# Mutating a helical minibinder against a Phycisphaerae metallopeptidase family protein

Target, a metallopeptidase family protein from Phycisphaerae (possibly one domain of it): MRQRGPSGPKESRRARSVTEEQRAWFDALVDEAVGELPEGVLAVLDETPLVVLDEPTPEILKSVGMDPSEPGAGASLFGLHSGIAITDRSITHSGELPSQIHIFRRGLIEHVGGWRRLERDASAVDELYEEIRVTLLHEIGHQMGLDEDDLEGLGYD

Starting minibinder, 67 residues: ELEELLRRLEEAAESGDEEAEEAFEELLRRYLEAAAESEEARREFLSDLKRENKELFKAFFRWVMSQ

The target site had three parts: a helical stretch from Glu39 to Glu47, a segment from Ile86 to Arg89, and a largely nonpolar patch formed by Val41, Leu137, Gly141, Met144, Leu146, Leu154 and Tyr156, with Asp147 and Asp150 alongside. Binder helix 2 met the start of the first stretch, helix 3 ran from its end across the second, and helix 4 covered the patch.

All structures and effects on binding described here were computed, not measured. Each variant was compared with the baseline, the best design up to that point.

## p.Phe61Val

The helix 4 mutation p.Phe61Val was predicted to stabilize the complex. The phenylalanine had rested against target Gly141, Met144, Leu146, Leu154 and Tyr156, whereas valine kept only Met144 and Leu146. Elsewhere, binder Lys50 exchanged its hydrogen bond to the target Gly145 backbone for one to Thr87 and a salt bridge with Asp88, while binder Ser47 and Lys54 lost polar contacts. The smaller side chain may have let the helices settle differently. Val61 was carried forward.

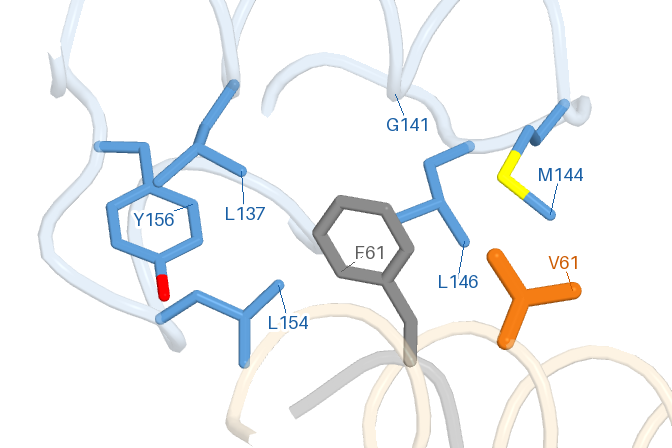
The p.Phe61Val site, with the old side chain in gray, the new one in orange and target residues, including Met144 and Leu146, in blue. Dashes in these pictures mark polar contacts in a single prediction; only those that persist from model to model count as bonds in the text.

## p.Leu32Ala, p.Glu39Tyr and p.Arg43Ser

With p.Leu32Ala, p.Glu39Tyr and p.Arg43Ser, predicted affinity fell sharply. In helix 2, alanine lost the leucine's contact with target Glu39. In helix 3, tyrosine removed a negative charge near target Glu47 and hydrogen-bonded to Gln143, while serine bonded to the target backbone at Ile86 instead of Arg89. Binder Lys50 lost its links to target Thr87 and Asp88. The losses apparently outweighed the gains, though no single mutation could be blamed.

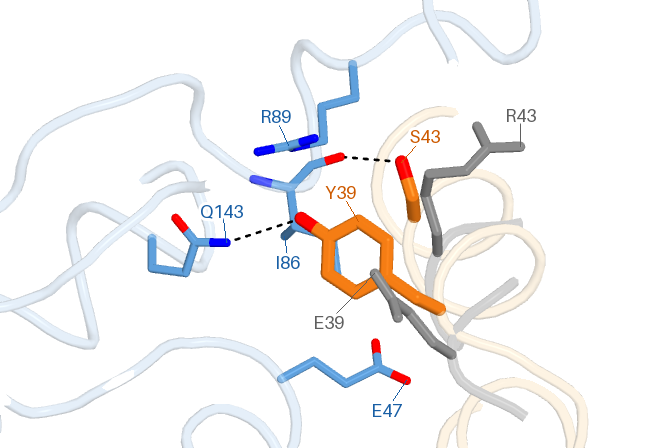
Binder p.Glu39Tyr and p.Arg43Ser beside target Glu47, Ile86, Arg89 and Gln143.

## p.Met65Ile

Near the end of helix 4, p.Met65Ile was predicted to destabilize the complex. The flexible methionine had touched target Val41, Leu137, Gly141, Leu146, Leu154 and Tyr156, and its backbone had hydrogen-bonded to Tyr156. Isoleucine kept only the packing against Leu137 and Tyr156, suggesting that its shape suited the patch less well despite its nonpolar character.

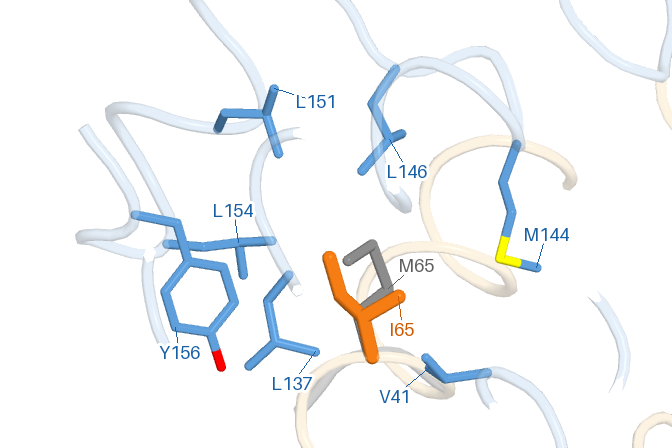
Binder p.Met65Ile among target Val41, Leu137, Leu146, Leu154 and Tyr156.

## p.Arg42Asn, p.Leu46Asn and p.Val64Leu

Combining p.Arg42Asn, p.Leu46Asn and p.Val64Leu brought a large fall in predicted affinity. On binder helix 3, the short, neutral Asn42 could not keep the salt bridge to target Glu47, and binder Asn46 lay against target Thr87 where leucine had met Ile86. In helix 4, the new leucine still touched target Gly40. Losing both a charge pair and nonpolar packing was a plausible cause.

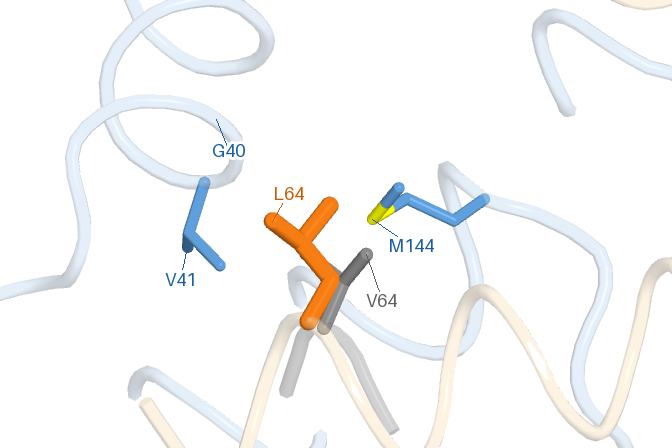
Binder p.Val64Leu with target Gly40, Val41 and Met144.

## p.Arg42Asn, p.Val64Ser and p.Met65Phe

The variant carrying p.Arg42Asn, p.Val64Ser and p.Met65Phe was predicted to destabilize the complex strongly. The salt bridge to target Glu47 disappeared again, and serine only grazed target Pro38 and Val41 where valine had rested on Gly40. Phenylalanine retained target Val41, Leu137 and Tyr156 but not the methionine's other partners. Any of these changes could have contributed.

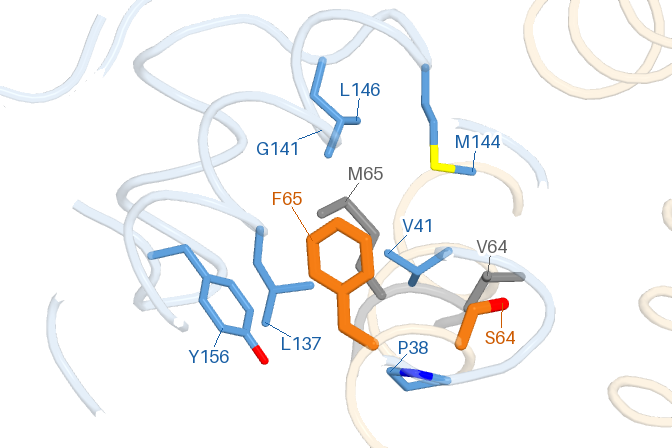
Binder p.Met65Phe and p.Val64Ser near target Pro38, Val41, Leu137 and Tyr156.

## p.Ala13Val, p.Leu46Ala and p.Arg62Glu

After p.Ala13Val, p.Leu46Ala and p.Arg62Glu, predicted affinity fell steeply. Binder position 13, in helix 1, had no lasting target contact in either form. Alanine at 46 no longer reached target Ile86. In helix 4, glutamate at 62 replaced a salt bridge to target Asp150 with a pairing of like charges and lost contact with Leu146. Repulsion and lost packing probably acted together.

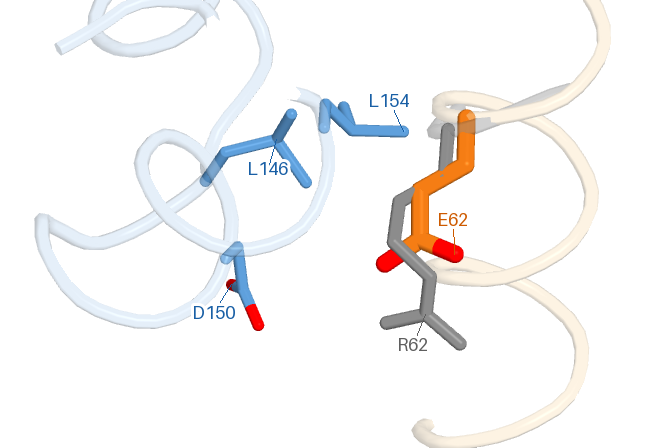
Binder p.Arg62Glu facing target Leu146, Asp150 and Leu154.

## p.Glu11Ala, p.Ala23Leu and p.Glu39Asp

Together, p.Glu11Ala, p.Ala23Leu and p.Glu39Asp were predicted to stabilize the complex. Binder positions 11 and 23, in helices 1 and 2, made no persistent target contact. Binder Asp39 remained close to the like-charged target Glu47, but binder Arg43 now lay against that glutamate and formed a salt bridge with it. The shorter acid may have made room for the arginine, although the other mutations could have acted through the binder's fold. All three entered the baseline.

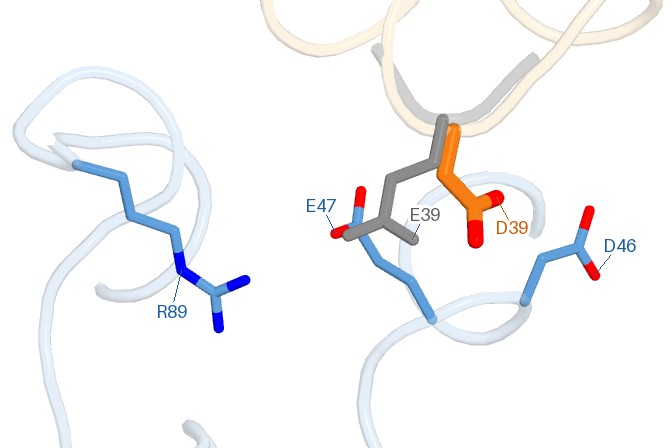
Binder p.Glu39Asp with target Asp46, Glu47 and Arg89.

## p.Leu32Val

With p.Leu32Val in helix 2, predicted affinity fell. Both side chains touched target Glu39, so the contacts did not explain the result. Valine's weaker preference for helices was one possible reason.

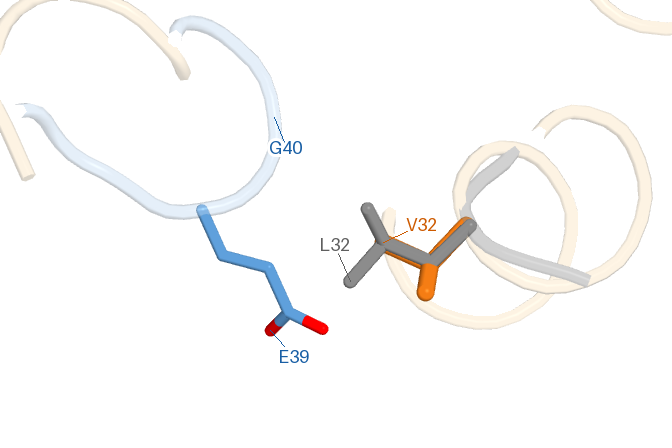
Binder p.Leu32Val next to target Glu39 and Gly40.

## p.Glu18Pro, p.Phe24Tyr and p.Arg62Lys

With p.Glu18Pro, p.Phe24Tyr and p.Arg62Lys, predicted affinity rose. Neither of the helix 2 positions, 18 and 24, held a steady contact with the target. Lysine at 62 preserved the arginine's salt bridge to target Asp150 and its contacts with Leu146 and Leu154, and also packed against Asp150. It may have fitted this acidic edge better, or proline may have favored the start of helix 2. All three mutations were carried forward.

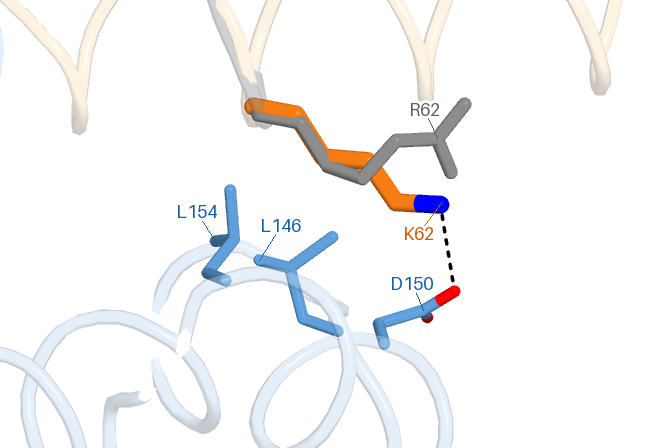
Binder p.Arg62Lys facing target Leu146, Asp150 and Leu154.

## p.Tyr31Trp, p.Asp39Asn and p.Met65Tyr

The combination of p.Tyr31Trp, p.Asp39Asn and p.Met65Tyr was predicted to destabilize the complex. In helix 2, tryptophan reached target Val44 but lost the tyrosine's hydrogen bond to the Gly40 backbone. Asparagine removed the like charge near target Glu47, along with most of that contact. Binder Tyr65 hydrogen-bonded to the backbone of target Leu137 and Gly141 but left Leu154, and binder Lys50 lost its salt bridge to target Asp88. The new bonds seemingly did not repay these losses.

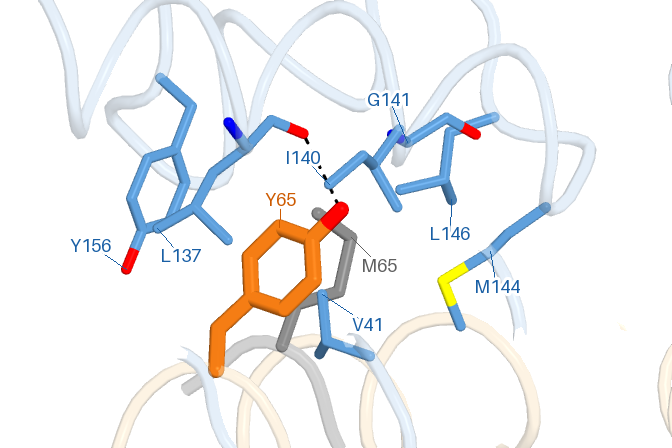
Binder p.Met65Tyr among target Val41, Leu137, Gly141 and Tyr156.

## p.Tyr31His

The single mutation p.Tyr31His made predicted affinity fall. Histidine kept the hydrogen bond to the target Gly40 backbone but no longer lay against that residue, and binder Met65 lost touch with target Val41. Glycine leaves the backbone exposed for a ring to cover, so the tyrosine's packing probably mattered in addition to its hydrogen bond.

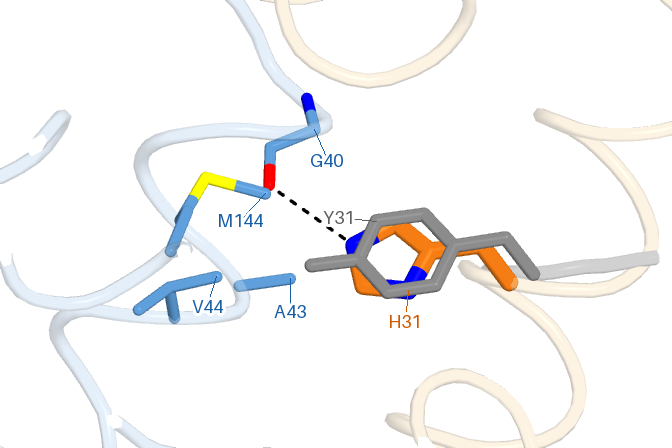
Binder p.Tyr31His near target Gly40, Ala43, Val44 and Met144.

## p.Leu32Arg, p.Ser47Tyr and p.Met65Gln

Introducing p.Leu32Arg, p.Ser47Tyr and p.Met65Gln was predicted to destabilize the complex greatly. Arginine gained a salt bridge with target Glu39. In helix 3, however, the bulky tyrosine lost the serine's hydrogen bond to the target Thr87 backbone and only brushed the surface. Glutamine bonded to the target Leu137 backbone but gave up packing against Leu137, Gly141 and Leu154. Placing an amide in this nonpolar patch may have added to the cost.

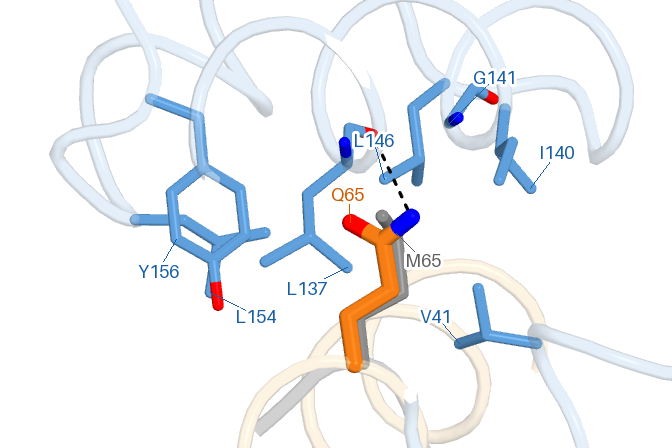
Binder p.Met65Gln with target Val41, Leu137, Leu154 and Tyr156.

## p.Met65Val

The mutation p.Met65Val left predicted affinity about the same. Valine kept target Val41 and Tyr156, including the hydrogen bond from its own backbone to Tyr156, but lost Leu137, Gly141 and Leu154. Binder Gln67 gained a contact with target Pro38. Methionine's long reach thus seemed dispensable, and isoleucine may have fared worse because it lost Val41 and the hydrogen bond. The baseline retained Met65.

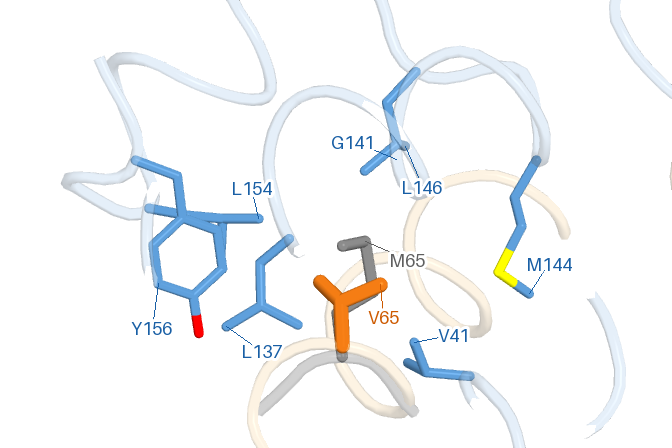
Binder p.Met65Val among target Val41, Leu137, Gly141, Leu154 and Tyr156.

## p.Tyr31Asp, p.Arg43Glu and p.Lys62Tyr

For p.Tyr31Asp, p.Arg43Glu and p.Lys62Tyr, predicted affinity fell far below the baseline. The variant could not be placed reliably on the target, so its contacts were unknown. The replaced residues had engaged target Gly40, Glu47 and Asp150, respectively. Each mutation made the binder more negative, which probably suited this acidic site poorly.

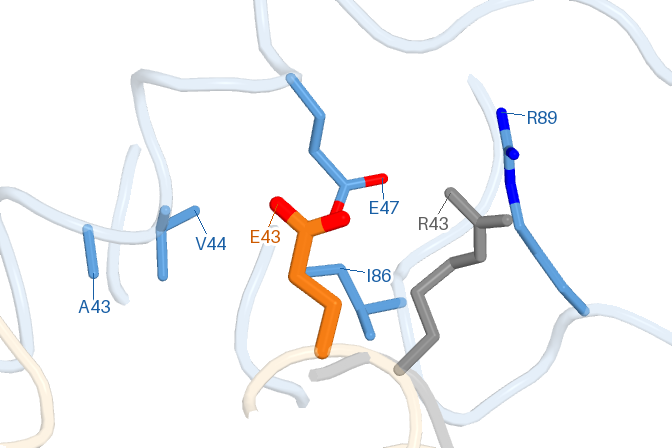
Binder p.Arg43Glu, with the variant laid onto the baseline's pose, near target Glu47, Ile86 and Arg89.

## p.Leu46Ala

On its own, p.Leu46Ala was predicted to destabilize the complex. Leucine had sat against target Ile86, whereas alanine only skimmed Ile86 and Thr87. Binder Tyr31 also lost its hydrogen bond to target Gly40. This isolated change suggested that nonpolar bulk in helix 3 helped to seat the binder.

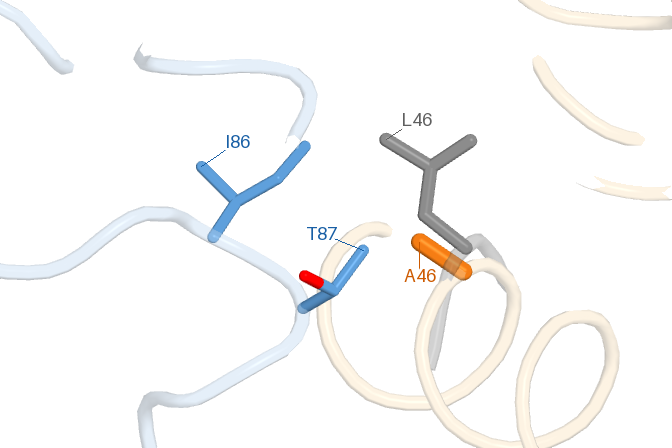
Binder p.Leu46Ala beside target Ile86 and Thr87.

## p.Glu21Ile, p.Phe57Pro and p.Lys62Arg

The mutations p.Glu21Ile, p.Phe57Pro and p.Lys62Arg produced a steep fall in predicted affinity. Binder position 21, in helix 2, had no regular target partner. Proline lost the phenylalanine's contact with target Thr87 and, lacking a backbone amide hydrogen, may have distorted helix 4. Arginine kept only the salt bridge to target Asp150. Binder Tyr31 and Lys50 also lost hydrogen bonds, consistent with a wider disturbance.

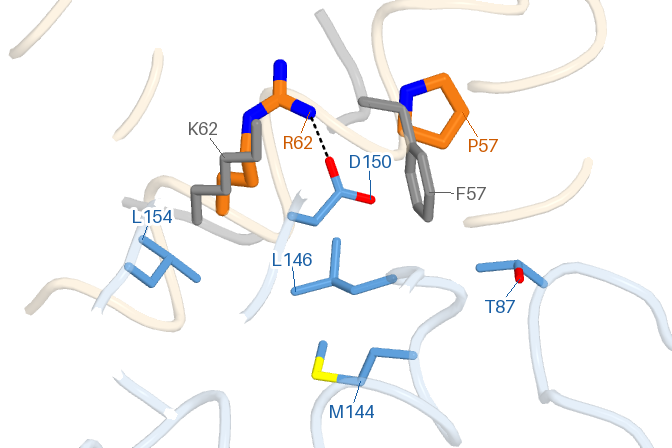
Binder p.Lys62Arg and p.Phe57Pro with target Thr87, Leu146, Asp150 and Leu154.

## p.Leu46Arg, p.Phe57Trp and p.Val64Leu

Jointly, p.Leu46Arg, p.Phe57Trp and p.Val64Leu were predicted to destabilize the complex severely. Arginine kept target Ile86 and added a salt bridge to Glu47, while tryptophan kept target Thr87 and bonded to the Met144 backbone. Leucine made only glancing contacts around target Gly40, binder Tyr31 lost its hydrogen bond there, and binder Asp39 left target Glu47. The three larger side chains may have shifted the binder, but the contacts did not clearly explain so large an effect.

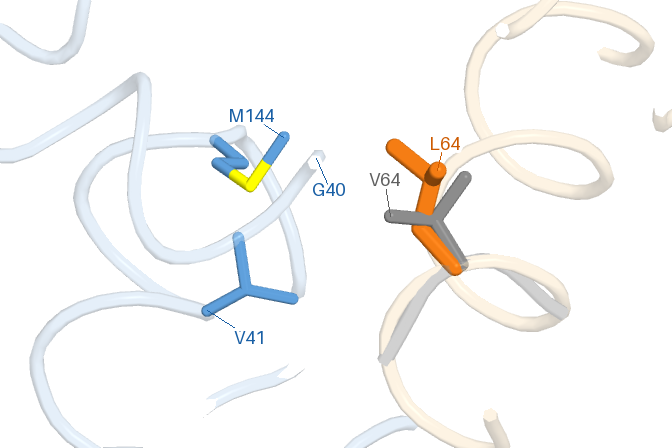
Binder p.Val64Leu near target Gly40, Val41 and Met144.

## The final design and what the target favored

The best design carried p.Glu11Ala, p.Glu18Pro, p.Ala23Leu, p.Phe24Tyr, p.Glu39Asp, p.Phe61Val and p.Arg62Lys. Its predicted affinity was far above that of the start, and its interface was modelled with confidence.

Final sequence: ELEELLRRLEAAAESGDPEAEELYEELLRRYLEAAAESDEARREFLSDLKRENKELFKAFVKWVMSQ

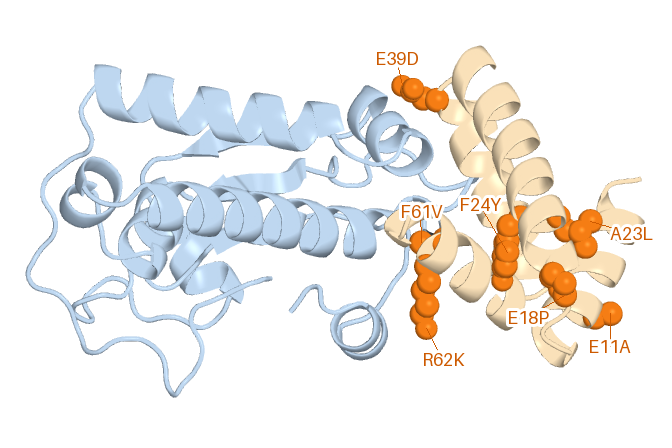
The whole final complex, with the target in pale blue, the binder in pale orange and side chains that differ from the start as orange spheres.

On binder helix 2, the predictions favored Tyr31, which both covered and hydrogen-bonded to target Gly40, and leucine over valine at 32. On helix 3, they favored the nonpolar bulk of Leu46 against target Ile86. The best design also placed positive side chains at 42 and 43 opposite target Glu47, a small hydrogen-bonding serine at 47 by target Thr87, and lysine at 50 by target Asp88, although none of these was tested alone.

On helix 4, the predictions preferred a compact valine to phenylalanine at 61, and methionine or valine to isoleucine at 65, against target Val41 and Tyr156. With less direct support, they favored phenylalanine at 57, valine at 64 and lysine at 62, which joined binder Lys58 in pairing with target Asp150.

The predictions weighed against variants that put acids in place of the binder's positive interface residues, trimmed Leu46, placed proline at 57 or enlarged several contact residues at once. New hydrogen bonds and salt bridges often failed to compensate when existing contacts were lost.